The binder covers a mixed surface on its target, an endonuclease from the Terrabacteria group: a stretch of β-strand, a loop bearing both acidic and hydrophobic side chains, and the helix and tail that end the chain shown. All structures and binding outcomes here are predictions drawn from modeled complexes, not measurements.

Target sequence, possibly one domain of the enzyme: MSIRPEITEKLSKLVEKRLNSNHMYWSSEVSFDKGMQNERRIDFVGFKPYTPDMVTDFNSVELGRFECYEVKSCMADFKSGNGLTFYGDKNYLVTTKEFGQELYEKMIIPWQVDQVLVPDKNWSKLYTQREGTGTHRQRVSSEFLWEIAKAHE

Starting binder, an N-terminal loop followed by three helices: NKSMGDEPLSEEDQRNYEKAMELVKEVLRLRRAGELSPERDRELQKRIRKHQKKMSHKARFRLFRGFTKELLQ

Co-folded model of the target and the binder:
């Protein structure tokens, strides 16, 4: 749910473009603990097998990399606390260039964020505005795999 | 909700997906029976990759979803 749906849609399309360009296997609006009090929904979750494109090898799938993307277009969405869920091996906060700068100046970018990603001048791709600390993966591989696979079923 | 790979597959992608999934089910059957040697696993994975290489990225995601559902059910 976004207060600025047009901007959020444009940012989301750039996330999709990034995921596709990186040959990731992804779903949007991926829920964890669905139906439970602690349910969280992540805007985009991407998966990259450990060995490129080996999606049916047990080790390659279990040892793969999971990326979480949260899109925030304005302060009201950011302060709601909804959609700041960073369970992946790499976790990205996606904002406009101006909003990302505002978050940085206010020193409120969550430490779990590995990078803040923003559109380039032409809105053709995302680039890294800020590097962050990041965290370790917070959920097991099988949970990620299942939730990515089931996101649209 | 949106995933890559929700669109219908081409006839070629569908054919390769079906062949690859047949092999995936065989790998998992052998693994669950304790009959999947490392050598046999590598042989079957090579055959799966042969079909996978002919598939679009969309079809490869469909294969990933199919494998995941078979593995984790």
């Amino acid at each position: 749910m976004s207060i600025r749906p047009e901007i959020t849609e444009k940012l989301s399309k750039l996330v999709e473009k990034r995921l596709n360009s990186n040959h990731m296997y992804w779903s949007s609006e991926v829920s964890f603990d669905k139906g439970m009090q602690n349910e969280r929904r992540i805007d985009f979750v991407g998966f990259k097998p450990y060995t490129p494109d080996m999606v049916t090898d047990f080790n390659s799938v279990e040892l793969g990399r999971f990326e979480c993307y949260e899109v925030k277009s304005c302060m009201a969405d950011f302060k709601s606390g909804n959609g700041l869920t960073f369970y992946g091996d790499k976790n990205y906060l996606v904002t406009t260039k101006e909003f990302g700068q505002e978050l940085y100046e206010k020193m409120i970018i969550p430490w779990q964020v590995d990078q803040v990603l923003v559109p380039d001048k032409n809105w053709s791709k995302l680039y890294t505005q800020r590097e962050g600390t990041g965290t370790h993966r917070q959920r097991v591989s099988s949970e990620f795999l299942w939730e990515i696979a089931k996101a649209h079923e | 909700n949106k995933s890559m790979g929700d669109e219908p597959l081409s006839e070629e992608d569908q054919r390769n997906y079906e062949k690859a999934m047949e092999l995936v089910k065989e790998v998992l059957r052998l693994r669950r029976a304790g009959e999947l040697s490392p050598e046999r696993d590598r042989e079957l994975q090579k055959r799966i990759r042969k079909h996978q290489k002919k598939m679009s990225h969309k079809a490869r995601f469909r294969l990933f979803r199919g494998f995941t559902k078979e593995l984790l059910q």

Each candidate carries one binder edit and is compared with the parent sequence, the best design up to that point.

Think of R49E, in helix 2, as a predicted downgrade to binding. Glutamate rests against target M54 as arginine does, while binder Q45 loses a hydrogen bond to the target T56 backbone and new bonds form elsewhere. A negative charge may be unwelcome beside a target loop carrying D53 and D57. The parent sequence keeps R49.

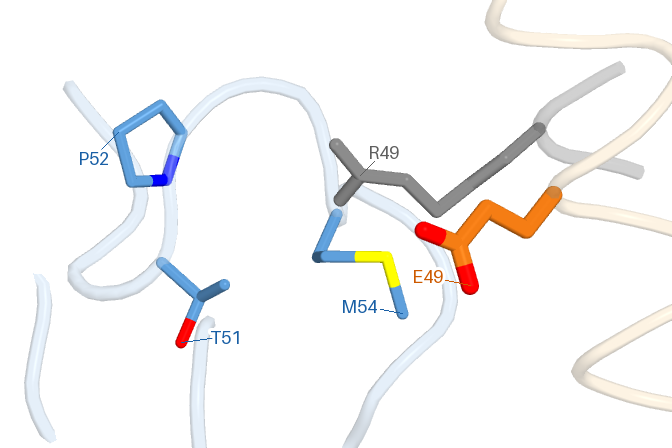
R49E beside target T51, P52 and M54, with the old side chain gray, the new one orange and target residues blue. Only one of the repeated predictions is pictured each time, with dashes for its possible hydrogen bonds; a bond that most other predictions lack is treated as absent in the text.

For L63P, in helix 3, the computed effect is strongly unfavorable for binding. Leucine lies against target V55 and T56, whereas the proline candidate cannot be placed reliably on the target. Proline lacks a backbone amide hydrogen and probably disrupts the helix. The edit is dropped.

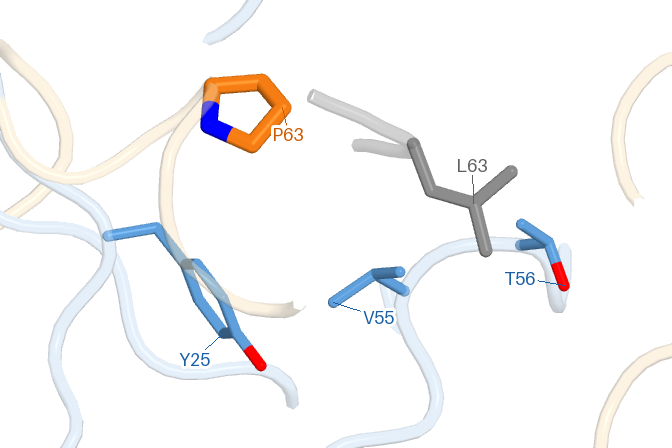
L63P laid onto the parent sequence's pose, near target Y25, V55 and T56.

Introducing N1G at the binder's N-terminus is expected to raise binding. Asparagine only grazes target S28, E29 and H152; glycine makes a backbone hydrogen bond to target E29, and binder M4 gains a backbone pairing with target W26. Glycine's flexibility may help the loop settle along the strand. N1G enters the parent sequence.

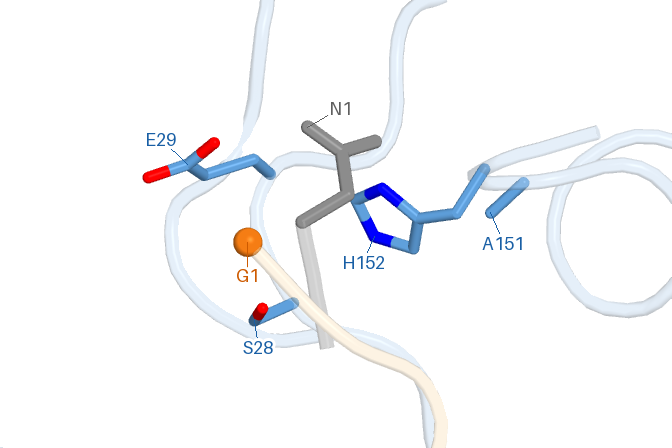
N1G with target S28, E29, A151 and H152.

K2L, in the same loop, amounts to a large downgrade in predicted binding. Leucine keeps the backbone bonds to target S28 but loses lysine's salt bridge with E16, packing with W26 and bond to H152. Binder G1 also releases target E29. Losing the positive charge or unsettling the terminus may contribute, though no single contact can be blamed. K2 stays.

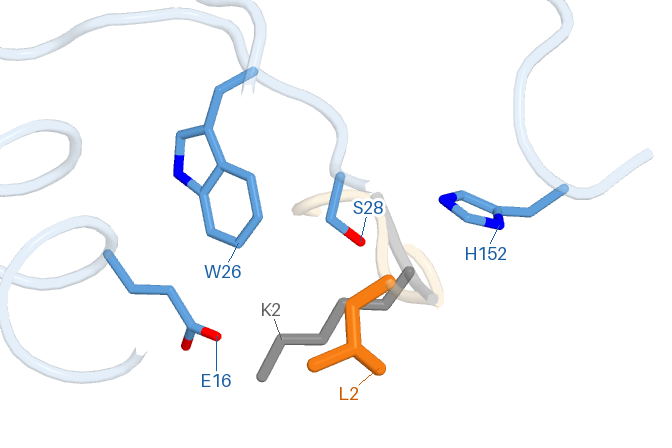
K2L with target E16, W26, S28 and H152.

For D41Y, in helix 2, the modeled effect is strongly favorable for binding. Aspartate has no stable partner in the parent sequence, whereas tyrosine hydrogen-bonds to target D57 and the F58 backbone and lies against F58. Binder S3 and I48 also gain contacts with target A151 and T56, respectively. An uncharged ring with a hydroxyl seems well matched to adjacent acidic and aromatic residues. The edit is carried forward.

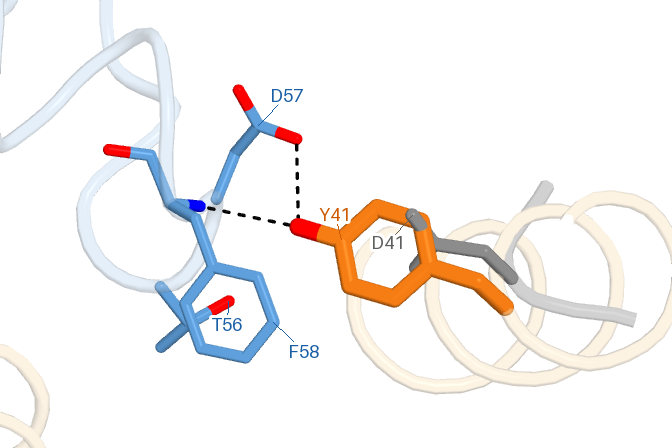
D41Y with target T56, D57 and F58.

Introducing Q52R in helix 2 is predicted to leave binding essentially intact. Arginine preserves the hydrogen bond to the target D53 backbone and adds packing with D53 and M54. The newly gained contacts of binder S3 and I48 disappear, perhaps offsetting this. The parent sequence is unchanged.

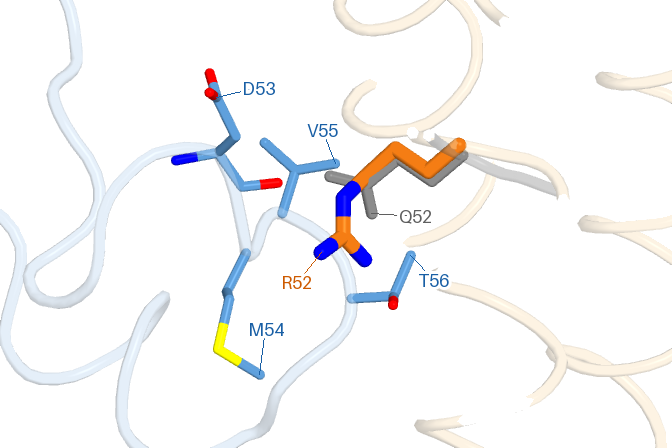
Q52R with target D53, M54, V55 and T56.

Y41E, in helix 2, registers as a downgrade to computed binding. Glutamate still touches target F58 but gives up both of tyrosine's hydrogen bonds and puts a negative charge near target D57. Lost bonds and repulsion are both plausible causes, and Y41 is retained.

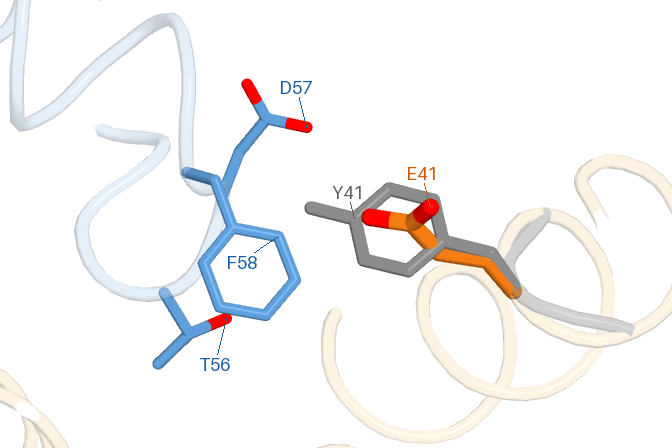
Y41E with target T56, D57 and F58.

For S3N, in the N-terminal loop, the predicted effect on binding is neutral. Asparagine loses serine's hydrogen bond to target S27 but still sits against it and bonds to the target A151 backbone, which may suffice. Binder R65 and L71 shed some contacts without evident cost. The edit is not adopted.

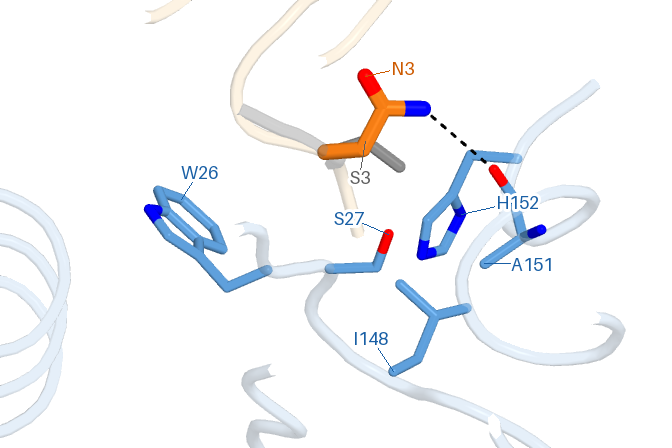
S3N with target W26, S27, I148, A151 and H152.

Introducing Q45L in helix 2 is expected to lower binding sharply. Glutamine hydrogen-bonds to both the backbone and side chain of target T56. Leucine can do neither and instead leans on target M54 and D57, while binder I48 loses touch with T56. Nonpolar contact appears a poor substitute for the amide's bonds, and Q45 remains.

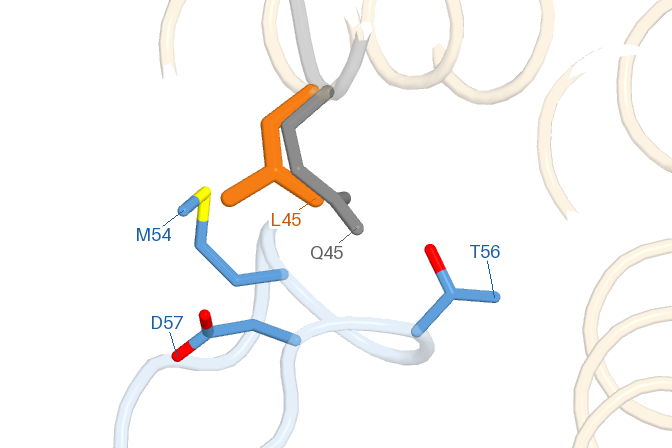
Q45L with target M54, T56 and D57.

Think of V24L, in helix 1, as a large downgrade to modeled binding. Both side chains touch target T56, but among several shifts elsewhere, binder Q45 loses a hydrogen bond to T56 and binder V27 parts from target F58. The longer leucine may crowd a closely fitted site and displace its neighbors. V24 is kept.

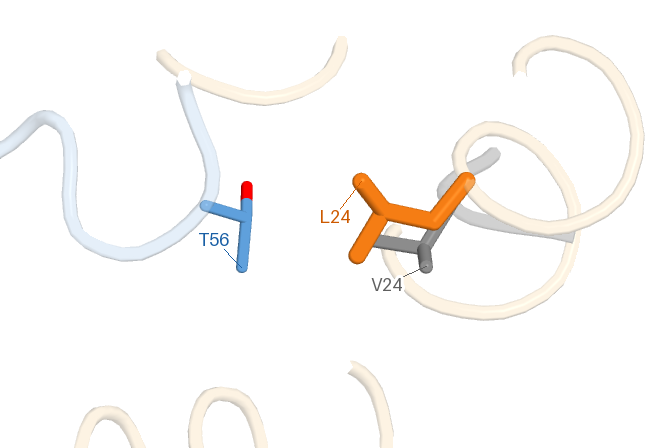
V24L with target T56.

For L71Y, near the end of helix 3, the computed effect is favorable for binding. Tyrosine preserves leucine's contact with target F58 and also reaches target E62, adding packing and a hydrogen bond. The gain probably comes from engaging a polar neighbor while still covering the hydrophobic ring. L71Y joins N1G and D41Y in the parent sequence.

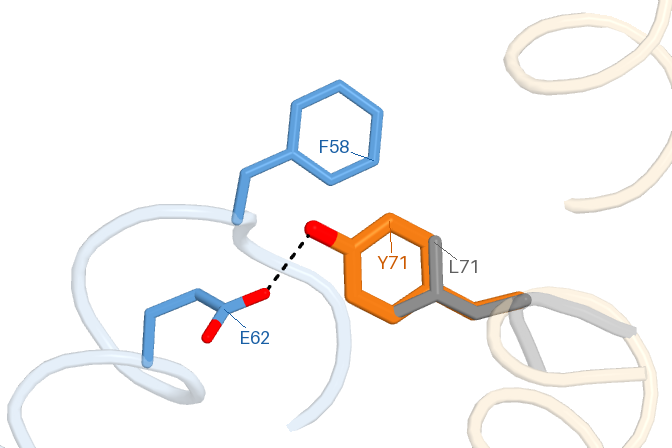
L71Y with target F58 and E62.

Introducing K2R in the N-terminal loop leaves predicted binding about the same. Arginine holds the backbone bonds to target S28 but, like leucine, loses the contacts with target E16, W26 and H152. Those losses alone therefore cannot explain K2L; a polar, positive side chain may matter more than the specific salt bridge. The parent sequence keeps lysine.

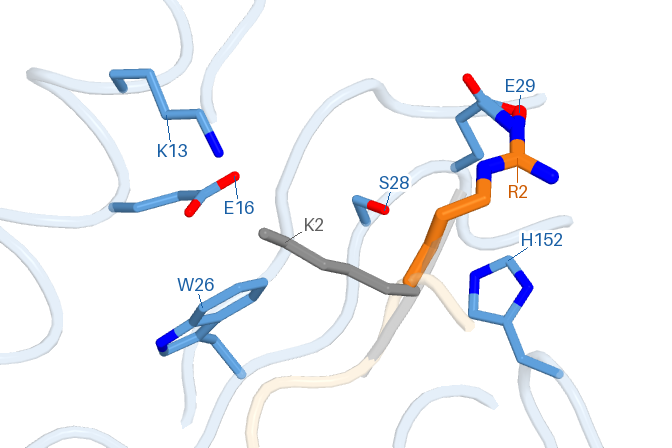
K2R with target K13, E16, W26, S28, E29 and H152.

R65L, in helix 3, represents a large downgrade to expected binding. Arginine forms a salt bridge with target E153 and hydrogen-bonds to the backbones of A149 and A151, where the target helix runs into its tail. Leucine merely rests on target A149 and H152, and binder K2 and S3 also lose bonds to that tail. New packing elsewhere apparently cannot replace this polar network. The edit is discarded.

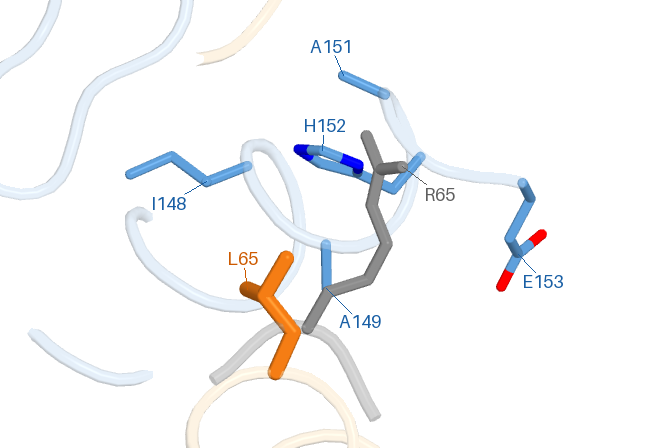
R65L with target I148, A149, A151, H152 and E153.

For R49K, in helix 2, the modeled effect on binding is neutral. Lysine gives up arginine's contact with target M54 and finds no lasting replacement. Since glutamate keeps that contact yet fares worse, charge probably matters more here than packing. R49 stays in place.

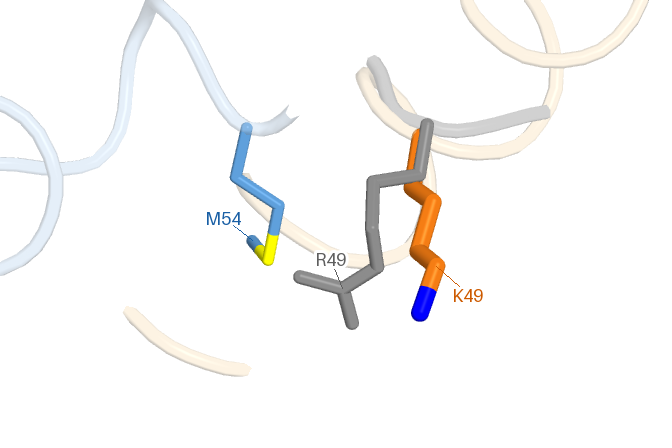
R49K with target M54.

Introducing V27Y in helix 1 is predicted to lower binding. Tyrosine maintains valine's contact with target F58 and adds a hydrogen bond to the target T56 backbone, but binder Y71 loses its packing against target E62. Another large ring may overcrowd the space around F58. The edit is set aside.

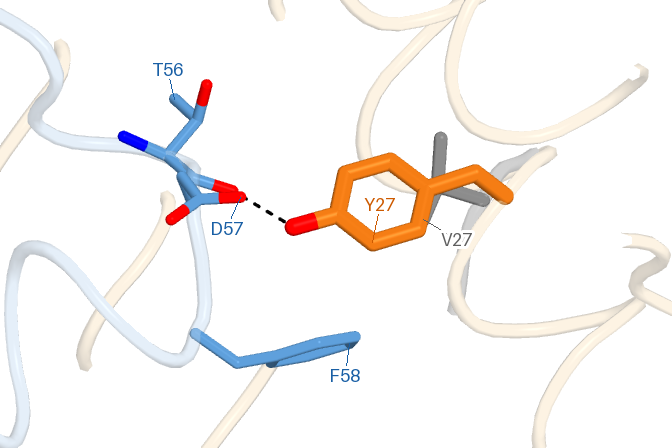
V27Y with target T56, D57 and F58.

Think of L72V, at the end of helix 3, as a neutral edit for computed binding. Valine still meets target S142 and W146 but no longer reaches L145. Binder F64 and T68 also cover that residue, which may explain the tolerance. The parent sequence retains L72.

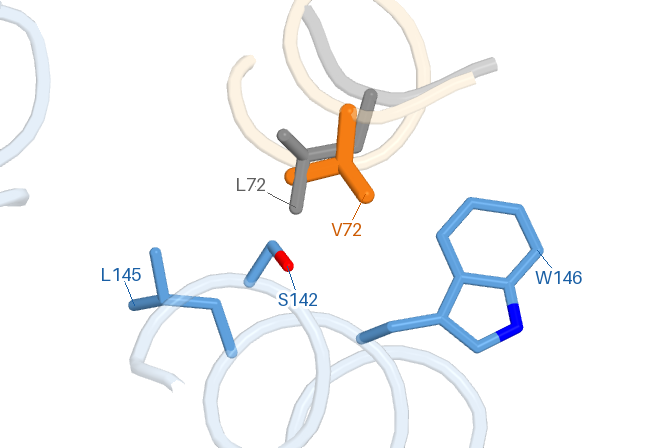
L72V with target S142, L145 and W146.

The best design overall is N1G/D41Y/L71Y, with a confidently modeled interface and far better predicted binding than the starting binder.

Final sequence: GKSMGDEPLSEEDQRNYEKAMELVKEVLRLRRAGELSPERYRELQKRIRKHQKKMSHKARFRLFRGFTKEYLQ

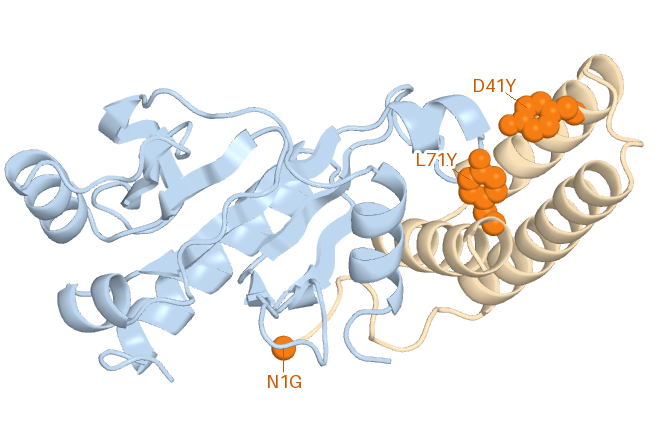
The final complex, with the target pale blue, the binder pale orange and the N1G/D41Y/L71Y positions as orange spheres.

On this target, the predictions favor a binder that surrounds target T56 and F58 with closely fitted side chains while satisfying nearby polar groups. That means tyrosines at binder positions 41 and 71, each touching F58 and bonding to a target acid, a hydrogen-bonding glutamine at 45, and compact valines at 24 and 27. They also favor arginine at binder position 65 for the target's tail and, along the target strand, glycine at 1 and a positive residue at 2. Binder L63, F64 and F67 supply hydrophobic contact from helix 3, although the phenylalanines are untested. Binder positions 3, 49, 52 and 72 tolerate asparagine, lysine, arginine and valine, respectively. The predictions disfavor acidic residues at 41 or 49, leucine in place of the polar side chains at 2, 45 or 65, extra bulk at 24 or 27, and proline within helix 3 at 63.